# Designing a minibinder against spermidine N(1)-acetyltransferase

How does a helical protein grip a surface made largely of polar loops? This site on an Asgard group spermidine N(1)-acetyltransferase mixes acidic side chains and backbone groups with a few hydrophobic residues, and a binder must make up for the water it displaces from them. The structures here are computed, so every effect on binding is a prediction and none is a measurement.

Target sequence: MTDIFQTKSPFIGDRVRLRALEKSDLDDIMKHWNTYESRVGLGNVIPMSSMMEEDFIQSSNDRAKSGKGYNFAIETLESNEFIGTCGIDDIWQVNRSSTIGISIHNPENHNKGYGTDAMICLLKVGFQVLNFHRMELWVMEYNQQAIHVYEKIGFKKIGQKREAHFLQGKYHDIYVMDILAEEFKVLHG

Starting binder, 91 residues: SRRERELEKAVRRMRRITENAEDLGNRYKDDTDPDTIARMRRFFRAAADNQKKLMEKPGFEGNPRLEEIYREQLRLGREYERSVREAMRRQ

A model of the two together, with the target as the first chain:
């Protein structure tokens, strides 16, 4: 039997680690949350105060204690820099299914492999620590770069929420993608 | 003091970078895949560069605690290079 204490943590990848959200993350979160580009990606273009962000961090810890959701800070290994957040939510206990999300806040940290590494860590947490069978995500149809990354990780598009997102005078589809535990195991081991 | 708090923050951050580098080096010490080697070399270079930037902030020049951590980071990079050369010789 493999020594459990010798097994590598699913919270630590090759480029990033996932850790608990801390109050000290608020400055970085507020800096990037209130950029127009970040709010467009989140689907909420209205700025948020730092008091609302602090409530979010505390709520995230409470949800984790009750098993209703998990949120993590994403931190780079080579600079120990906070670069964004990710989480697991919409937990369906009977069906062992959940939804995941990720946001790399500063565009300068995009296209560097951080998001891919963070997603793989998050999937390891969901499949290996939380014992989920299926994990899904939602992505705007126009975010083709993110869709491509998710496909390379092993997600499959299973449908869309038609015209579910209004932006700049137009309605856009929200793609739904998922991955099964066995598919993840075959691809990422 | 503020100066003391900022130094402790820098020490803690640099130590975490070194710990990450040690873990990754151990994970890949016998891996001879060229893409893996290239990524690891980039990681060690980036880690050392990030630590050097922290050491060069005003008020931190010549600090022996930061210099000790930086020297350990450089040693880990050399150790990784040695392990790669040894693994490649066994091929």
């Amino acid at each position: 039997m493999t020594d459990i204490f010798q097994t590598k943590s699913p919270f630590i990848g090759d480029r990033v680690r996932l850790r608990a959200l801390e109050k000290s993350d608020l400055d970085d979160i507020m800096k990037h949350w209130n950029t127009y580009e970040s709010r467009v990606g989140l689907g909420n273009v209205i700025p948020m105060s730092s008091m609302m962000e602090e409530d979010f961090i505390q709520s995230s810890n409470d949800r984790a204690k009750s098993g209703k959701g998990y949120n993590f800070a994403i931190e780079t290994l080579e600079s120990n820099e906070f670069i964004g957040t990710c989480g697991i939510d919409d937990i369906w206990q009977v069906n062992r299914s959940s939804t995941i999300g990720i946001s790399i806040h500063n565009p300068e940290n995009h296209n560097k492999g951080y998001g891919t590494d963070a997603m793989i860590c998050l999937l390891k947490v969901g499949f290996q620590v939380l014992n989920f069978h299926r994990m899904e995500l939602w992505v705007m149809e126009y975010n083709q770069q993110a869709i491509h990354v998710y496909e390379k990780i092993g997600f499959k598009k299973i449908g869309q929420k038609r015209e579910a997102h209004f932006l700049q005078g137009k309605y856009h589809d929200i793609y739904v993608m998922d991955i099964l535990a066995e598919e993840f195991k075959v691809l990422h081991g | 003091s503020r100066r003391e708090r900022e130094l402790e923050k820098a020490v803690r951050r640099m130590r975490r970078i070194t710990e990450n580098a040690e873990d990754l080096g151990n994970r890949y010490k016998d891996d001879t895949d060229p893409d893996t080697i290239a990524r690891m070399r980039r990681f060690f270079r980036a880690a050392a560069d990030n630590q050097k930037k922290l050491m060069e902030k005003p008020g931190f020049e010549g600090n022996p605690r930061l210099e000790e951590i930086y020297r350990e980071q450089l040693r880990l990079g050399r150790e990784y290079e040695r392990s790669v050369r040894e693994a490649m010789r066994r091929q």

Helix 1 of the binder spans two stretches of the target, one around D14 and the other from L77 to N80, while helix 2 lies against target L77, E78 and S79. Each round edits the current lead, which at first is the starting design.

## The two contact helices

Round 1. Binder R15 in helix 1 and A48 in helix 2 have no lasting contact with the target. What do R15K and A48L do together?

Prediction: The variant scores about level with the current lead, which stays. Neither new side chain engages the target, which probably explains the tolerance.

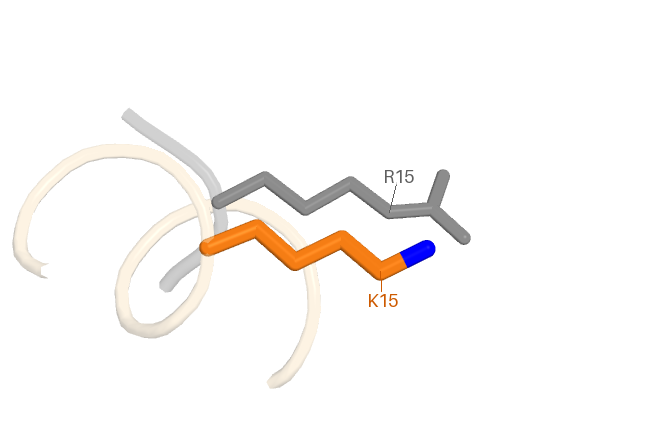
R15K, with no target residue near enough to draw; close-ups show the old side chain in gray, the new in orange and target residues in blue. Here and below, any dashes link polar atoms that lie close in one sampled model; some don't hold up in repeat predictions, and the text doesn't count them.

Round 2. Binder A47, in helix 2, rests against target E78. What follows from A47V?

Prediction: Predicted affinity falls sharply, and the edit is dropped. The binder can no longer be placed reliably. Valine adds two methyl groups close to the backbone, and the space beside E78 probably cannot hold them.

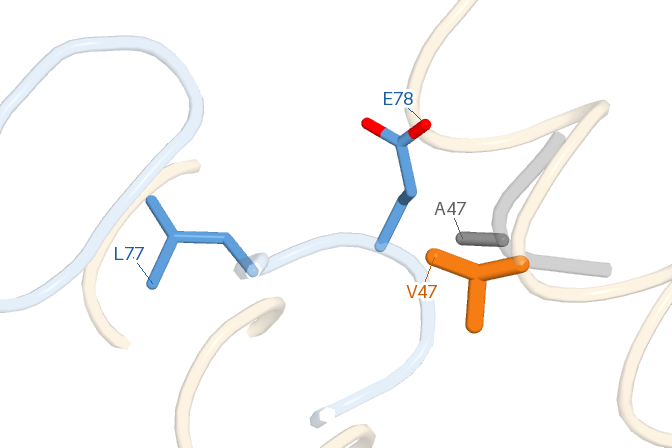
A47V beside target L77 and E78.

Round 3. Neither A10 in binder helix 1 nor R45 in helix 2 consistently touches the target. How do A10V and R45Q fare?

Prediction: Predicted binding is essentially unchanged, and the edits are not kept. Both positions remain out of contact. Comparison with A47V suggests that the cost of a valine depends on its surroundings.

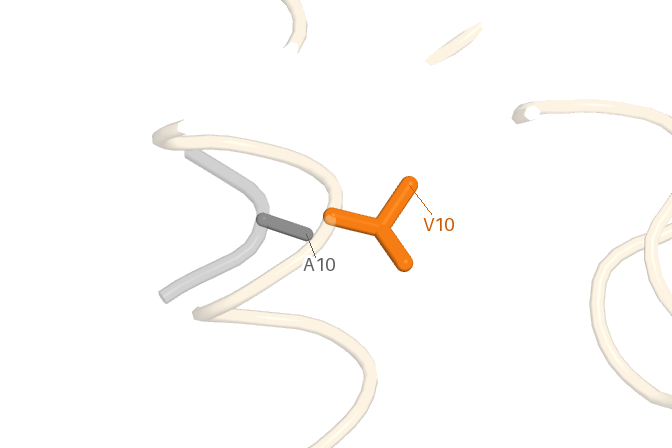
A10V, with no target residue close enough to show.

Round 4. In helix 1, binder N20 touches target L77 and hydrogen-bonds to its backbone, while binder L24 lies against target D14 and L77. What happens with N20V and L24Y?

Prediction: The pair scores far below the current lead and is discarded. No dependable binding arrangement emerges. Valine lacks a hydrogen-bonding side chain and tyrosine may crowd the site, but their effects cannot be separated here.

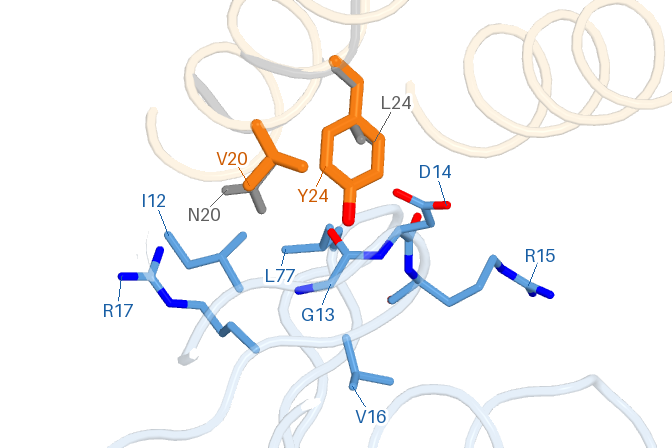
L24Y and N20V laid onto the earlier design's pose, near target residues including D14, R17 and L77.

Round 5. Binder F60 sits in a loop, without a regular partner on the target. What does F60L do?

Prediction: Predicted affinity holds about steady, and the current lead stays. Leucine finds no partner either, so the aromatic ring seems unimportant to the interface.

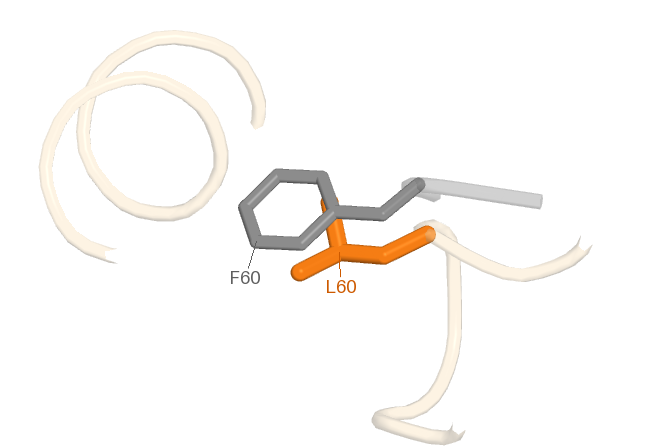
F60L, with no target residue within drawing range.

## Facing the target's acidic loops

Round 6. In helix 1, binder R13 hydrogen-bonds to the backbone of target S79 and touches N80. Binder R27 forms a salt bridge with target D14, hydrogen-bonds to the G13 backbone and lies against the similarly charged K8. What comes of R13N and R27N?

Prediction: The variant scores about the same and is not adopted. Binder N13 and N20 form new hydrogen bonds to target N80, N27 only grazes target K8, and binder R42 comes near the like charge of target R15. The new bonds and reduced repulsion from K8 may offset the lost salt bridge.

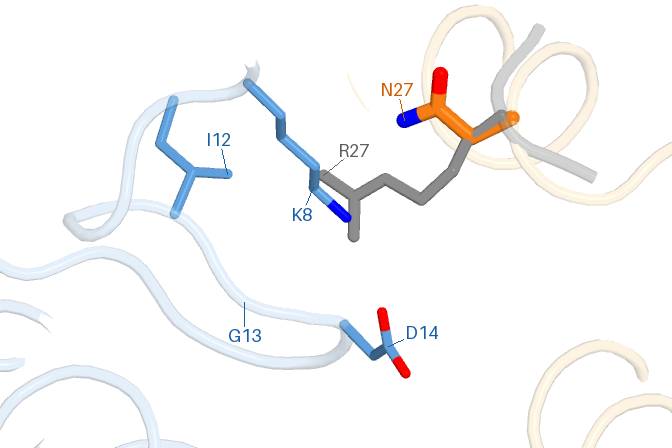
R27N with target K8, I12, G13 and D14.

Round 7. Binder L24 lies against target D14 and L77. How does L24T compare?

Prediction: Predicted binding is reduced, so leucine stays. The variant's placement is uncertain. Threonine is shorter, more polar and less suited to a helix, and it probably covers the hydrophobic L77 less well.

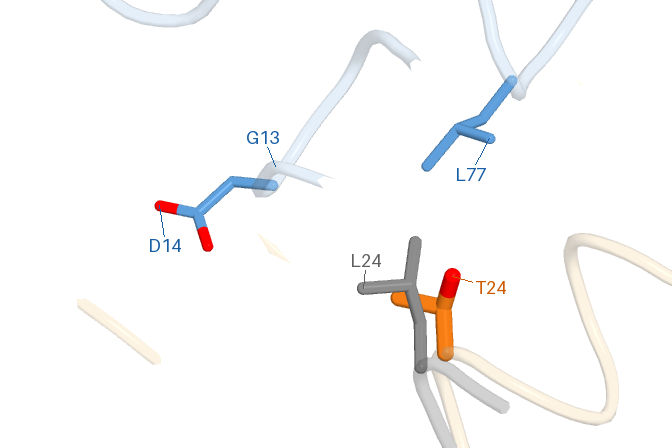
L24T with target G13, D14 and L77.

Round 8. Binder I17, in helix 1, nestles against target E78 and S79. What is the effect of I17R?

Prediction: The edit is predicted to destabilize the complex greatly and is rejected. There is no trustworthy pose to inspect. Although arginine could in principle pair with E78, this position seems to need a compact nonpolar shape more than an opposite charge.

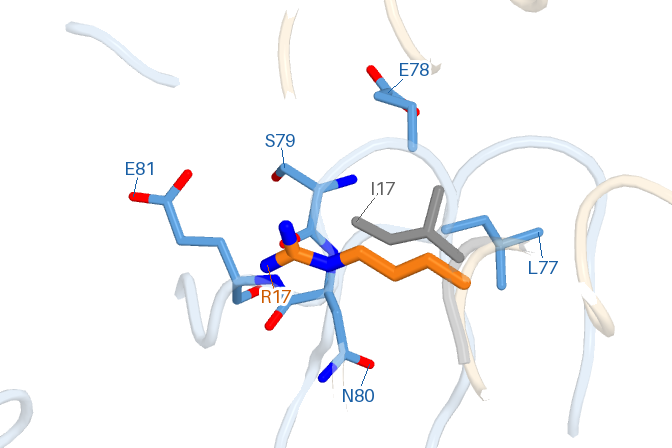
I17R overlaid on the earlier design's pose, beside target L77 through E81.

Round 9. In helix 2, binder A46 touches target E78, while binder N50 hydrogen-bonds to the E78 backbone and contacts S79. What do A46R and N50Y bring?

Prediction: A steep fall in predicted affinity leaves the current lead in place. The model finds no convincing fit. Both edits add bulk against the target loop and one removes a hydrogen-bonding amide, so either or both could be responsible.

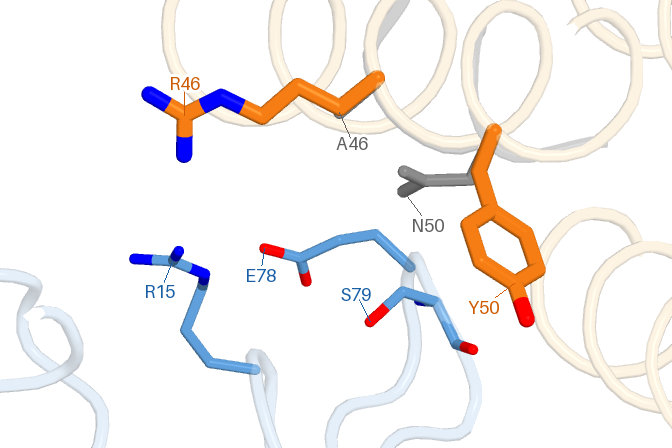
N50Y and A46R on the earlier design's pose, with target R15, E78 and S79.

## The middle of helix 1 and its neighbors

Round 10. Binder D23, in helix 1, makes no sustained contact with the target. What happens with D23Y?

Prediction: Predicted binding is greatly improved, and this variant becomes the current lead. Y23 reaches target I12, probably shielding its hydrophobic surface from water. Removing a negative charge near an acidic site may also help.

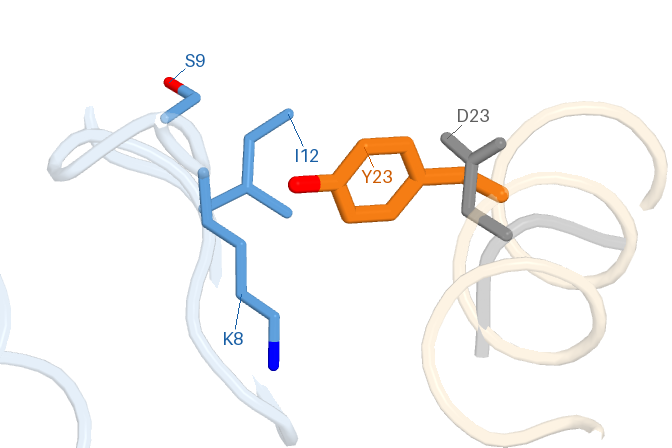
D23Y with target K8, S9 and I12.

Round 11. Binder R16, in helix 1, leans on target N80, and binder N50 contacts target S79 and the E78 backbone. How do R16E and N50F fare?

Prediction: Together they score far below the current lead and are dropped. The binding geometry is unresolved. Glutamate may be repelled by the acidic surface, and phenylalanine cannot replace asparagine's hydrogen bond, but this round isolates neither effect.

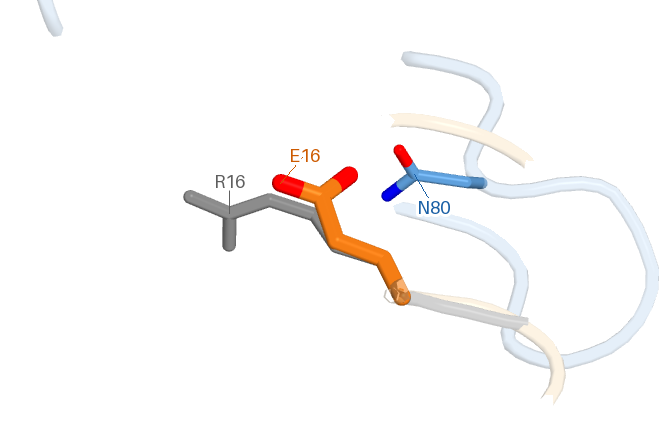
R16E superimposed on the earlier design's pose, next to target N80.

Round 12. What if binder R16, the neighbor of target N80, is edited alone, as R16L?

Prediction: Predicted affinity falls a long way, so arginine is retained. No reliable pose remains, and the contact with N80 hardly explains so large a loss. Leucine and glutamate both remove a positive charge, so attraction to nearby target acids such as E75 may matter.

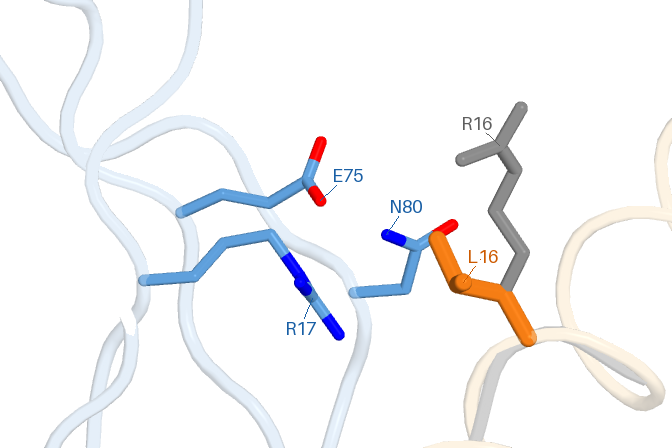
R16L on the earlier design's pose, with target R17, E75 and N80.

Round 13. In the current lead, binder N20 touches target L77 and hydrogen-bonds to both its backbone and target R17. What does N20M do?

Prediction: Methionine is predicted to destabilize the complex severely and is not kept. The binder has no well-defined placement. Like valine earlier, methionine cannot reproduce the amide's hydrogen bonds, which suggests that this position needs a polar group.

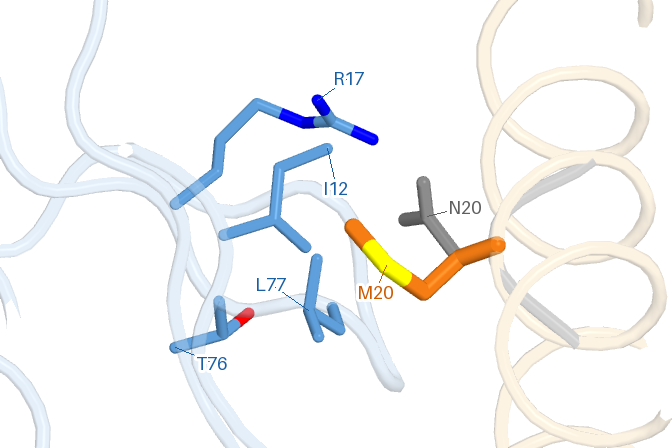
N20M laid onto the earlier design's pose, with target I12, R17, T76 and L77.

## Binder loops and helix faces

Round 14. Binder D30 lies in a loop and has no persistent target contact. What follows from D30N?

Prediction: Predicted binding is about the same, and D30 stays. N30 also lacks a partner. Binder R27 is no longer close to the positive charge of target K8, with no evident benefit.

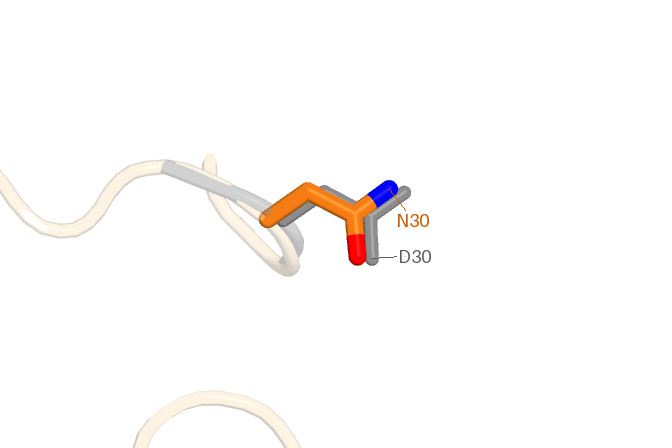
D30N, with no target residue near enough to include.

Round 15. Binder E61 is another loop residue without a stable contact. How does E61Q compare?

Prediction: It scores roughly even with the current lead, which is retained. Q61 stays out of the interface, while binder A47 gains contact with target E78 and binder R27 loses its hydrogen bond to the target G13 backbone. Together with D30N, this suggests that removing negative charge away from the interface achieves little.

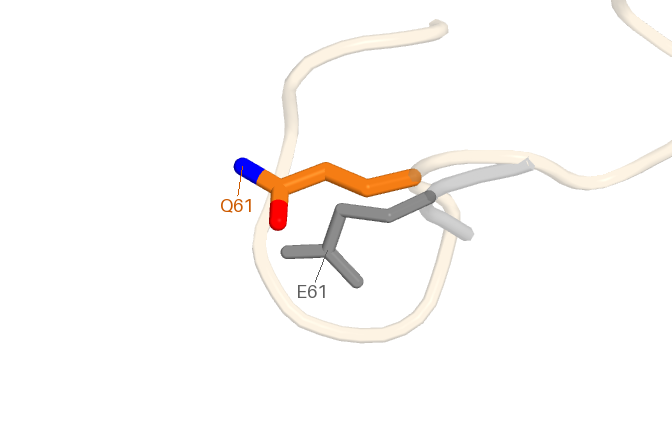
E61Q, with no target residue close enough to appear.

Round 16. Binder I17 lies against target E78 and S79, and binder N50 touches S79 and hydrogen-bonds to the E78 backbone. What comes of I17S with N50H?

Prediction: Predicted binding is strongly reduced, and both edits are discarded. The complex cannot be modeled with confidence. Serine gives up nonpolar surface and histidine may not match asparagine's bonding geometry, though each edit's share is unknown.

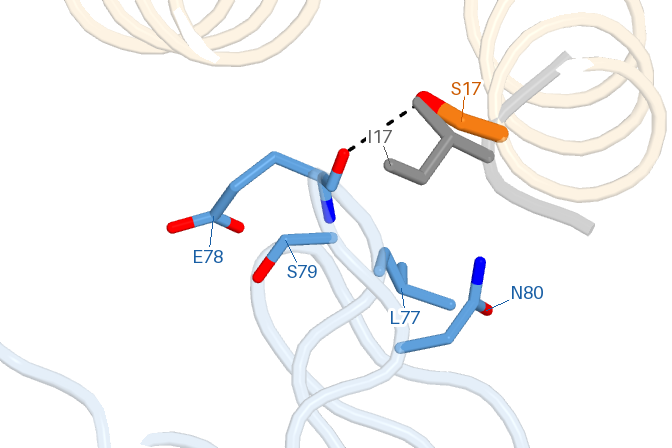
I17S with target L77, E78, S79 and N80.

Round 17. Binder Y23 rests on target I12, while L74 in helix 3 has no regular target contact. What do Y23I and L74E do?

Prediction: Predicted affinity rises, and both edits pass into the current lead. I23 touches target T2 and Q6 as well as I12, and E74 remains out of contact. Binder R27 now meets target T7, hydrogen-bonds to its backbone and is clear of the charge on K8. A closer fit around position 23 is a plausible cause, but neither edit is tested alone.

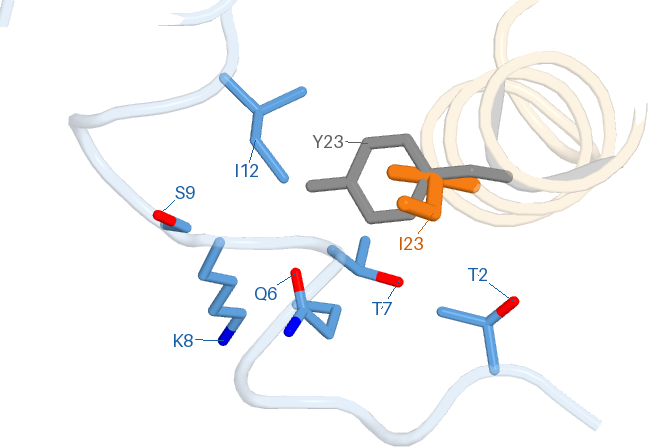
Y23I among target T2, Q6, T7, K8, S9 and I12.

## The whole interface

The best design comes from round 17 and differs from the start by D23I and L74E. It scores far above the starting binder, and its interface is predicted with confidence.

Final sequence: SRRERELEKAVRRMRRITENAEILGNRYKDDTDPDTIARMRRFFRAAADNQKKLMEKPGFEGNPRLEEIYREQERLGREYERSVREAMRRQ

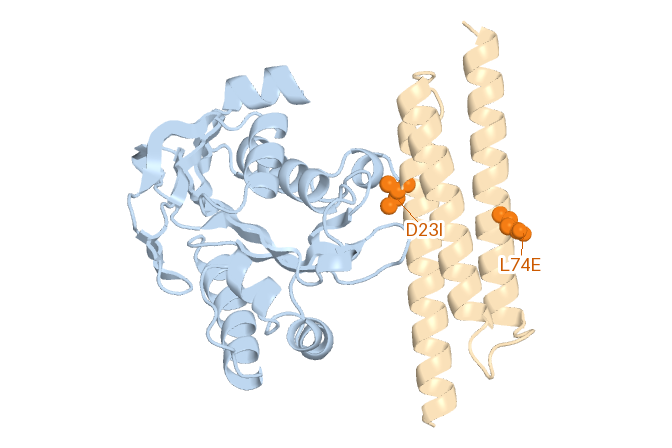
The final complex, with the target in pale blue, the binder in pale orange and the side chains that differ from the start as orange spheres.

Around the target loop from L77 to N80, the predictions favor a close fit: nonpolar I17 and L24 on the binder, a small side chain at 47, a hydrogen-bonding amide at 20 and arginine at 16. Binder F43, A46 and N50 also line this loop. Keeping them is prudent, although F43 is untested and the other two change only alongside other edits.

Near target I12, the predictions favor a hydrophobic residue such as isoleucine or tyrosine over aspartate at binder position 23. Binder R27 and Y28 supply polar partners for target D14, though Y28 is untested, and R13 and R27 can change to asparagine together at little predicted cost.

The edits to avoid, by these predictions, are added bulk where helix 2 meets target E78, charged or small polar replacements at binder 17 and 24, and nonpolar replacements at 16 and 20. Edits confined to positions that stay out of contact leave predicted binding about the same.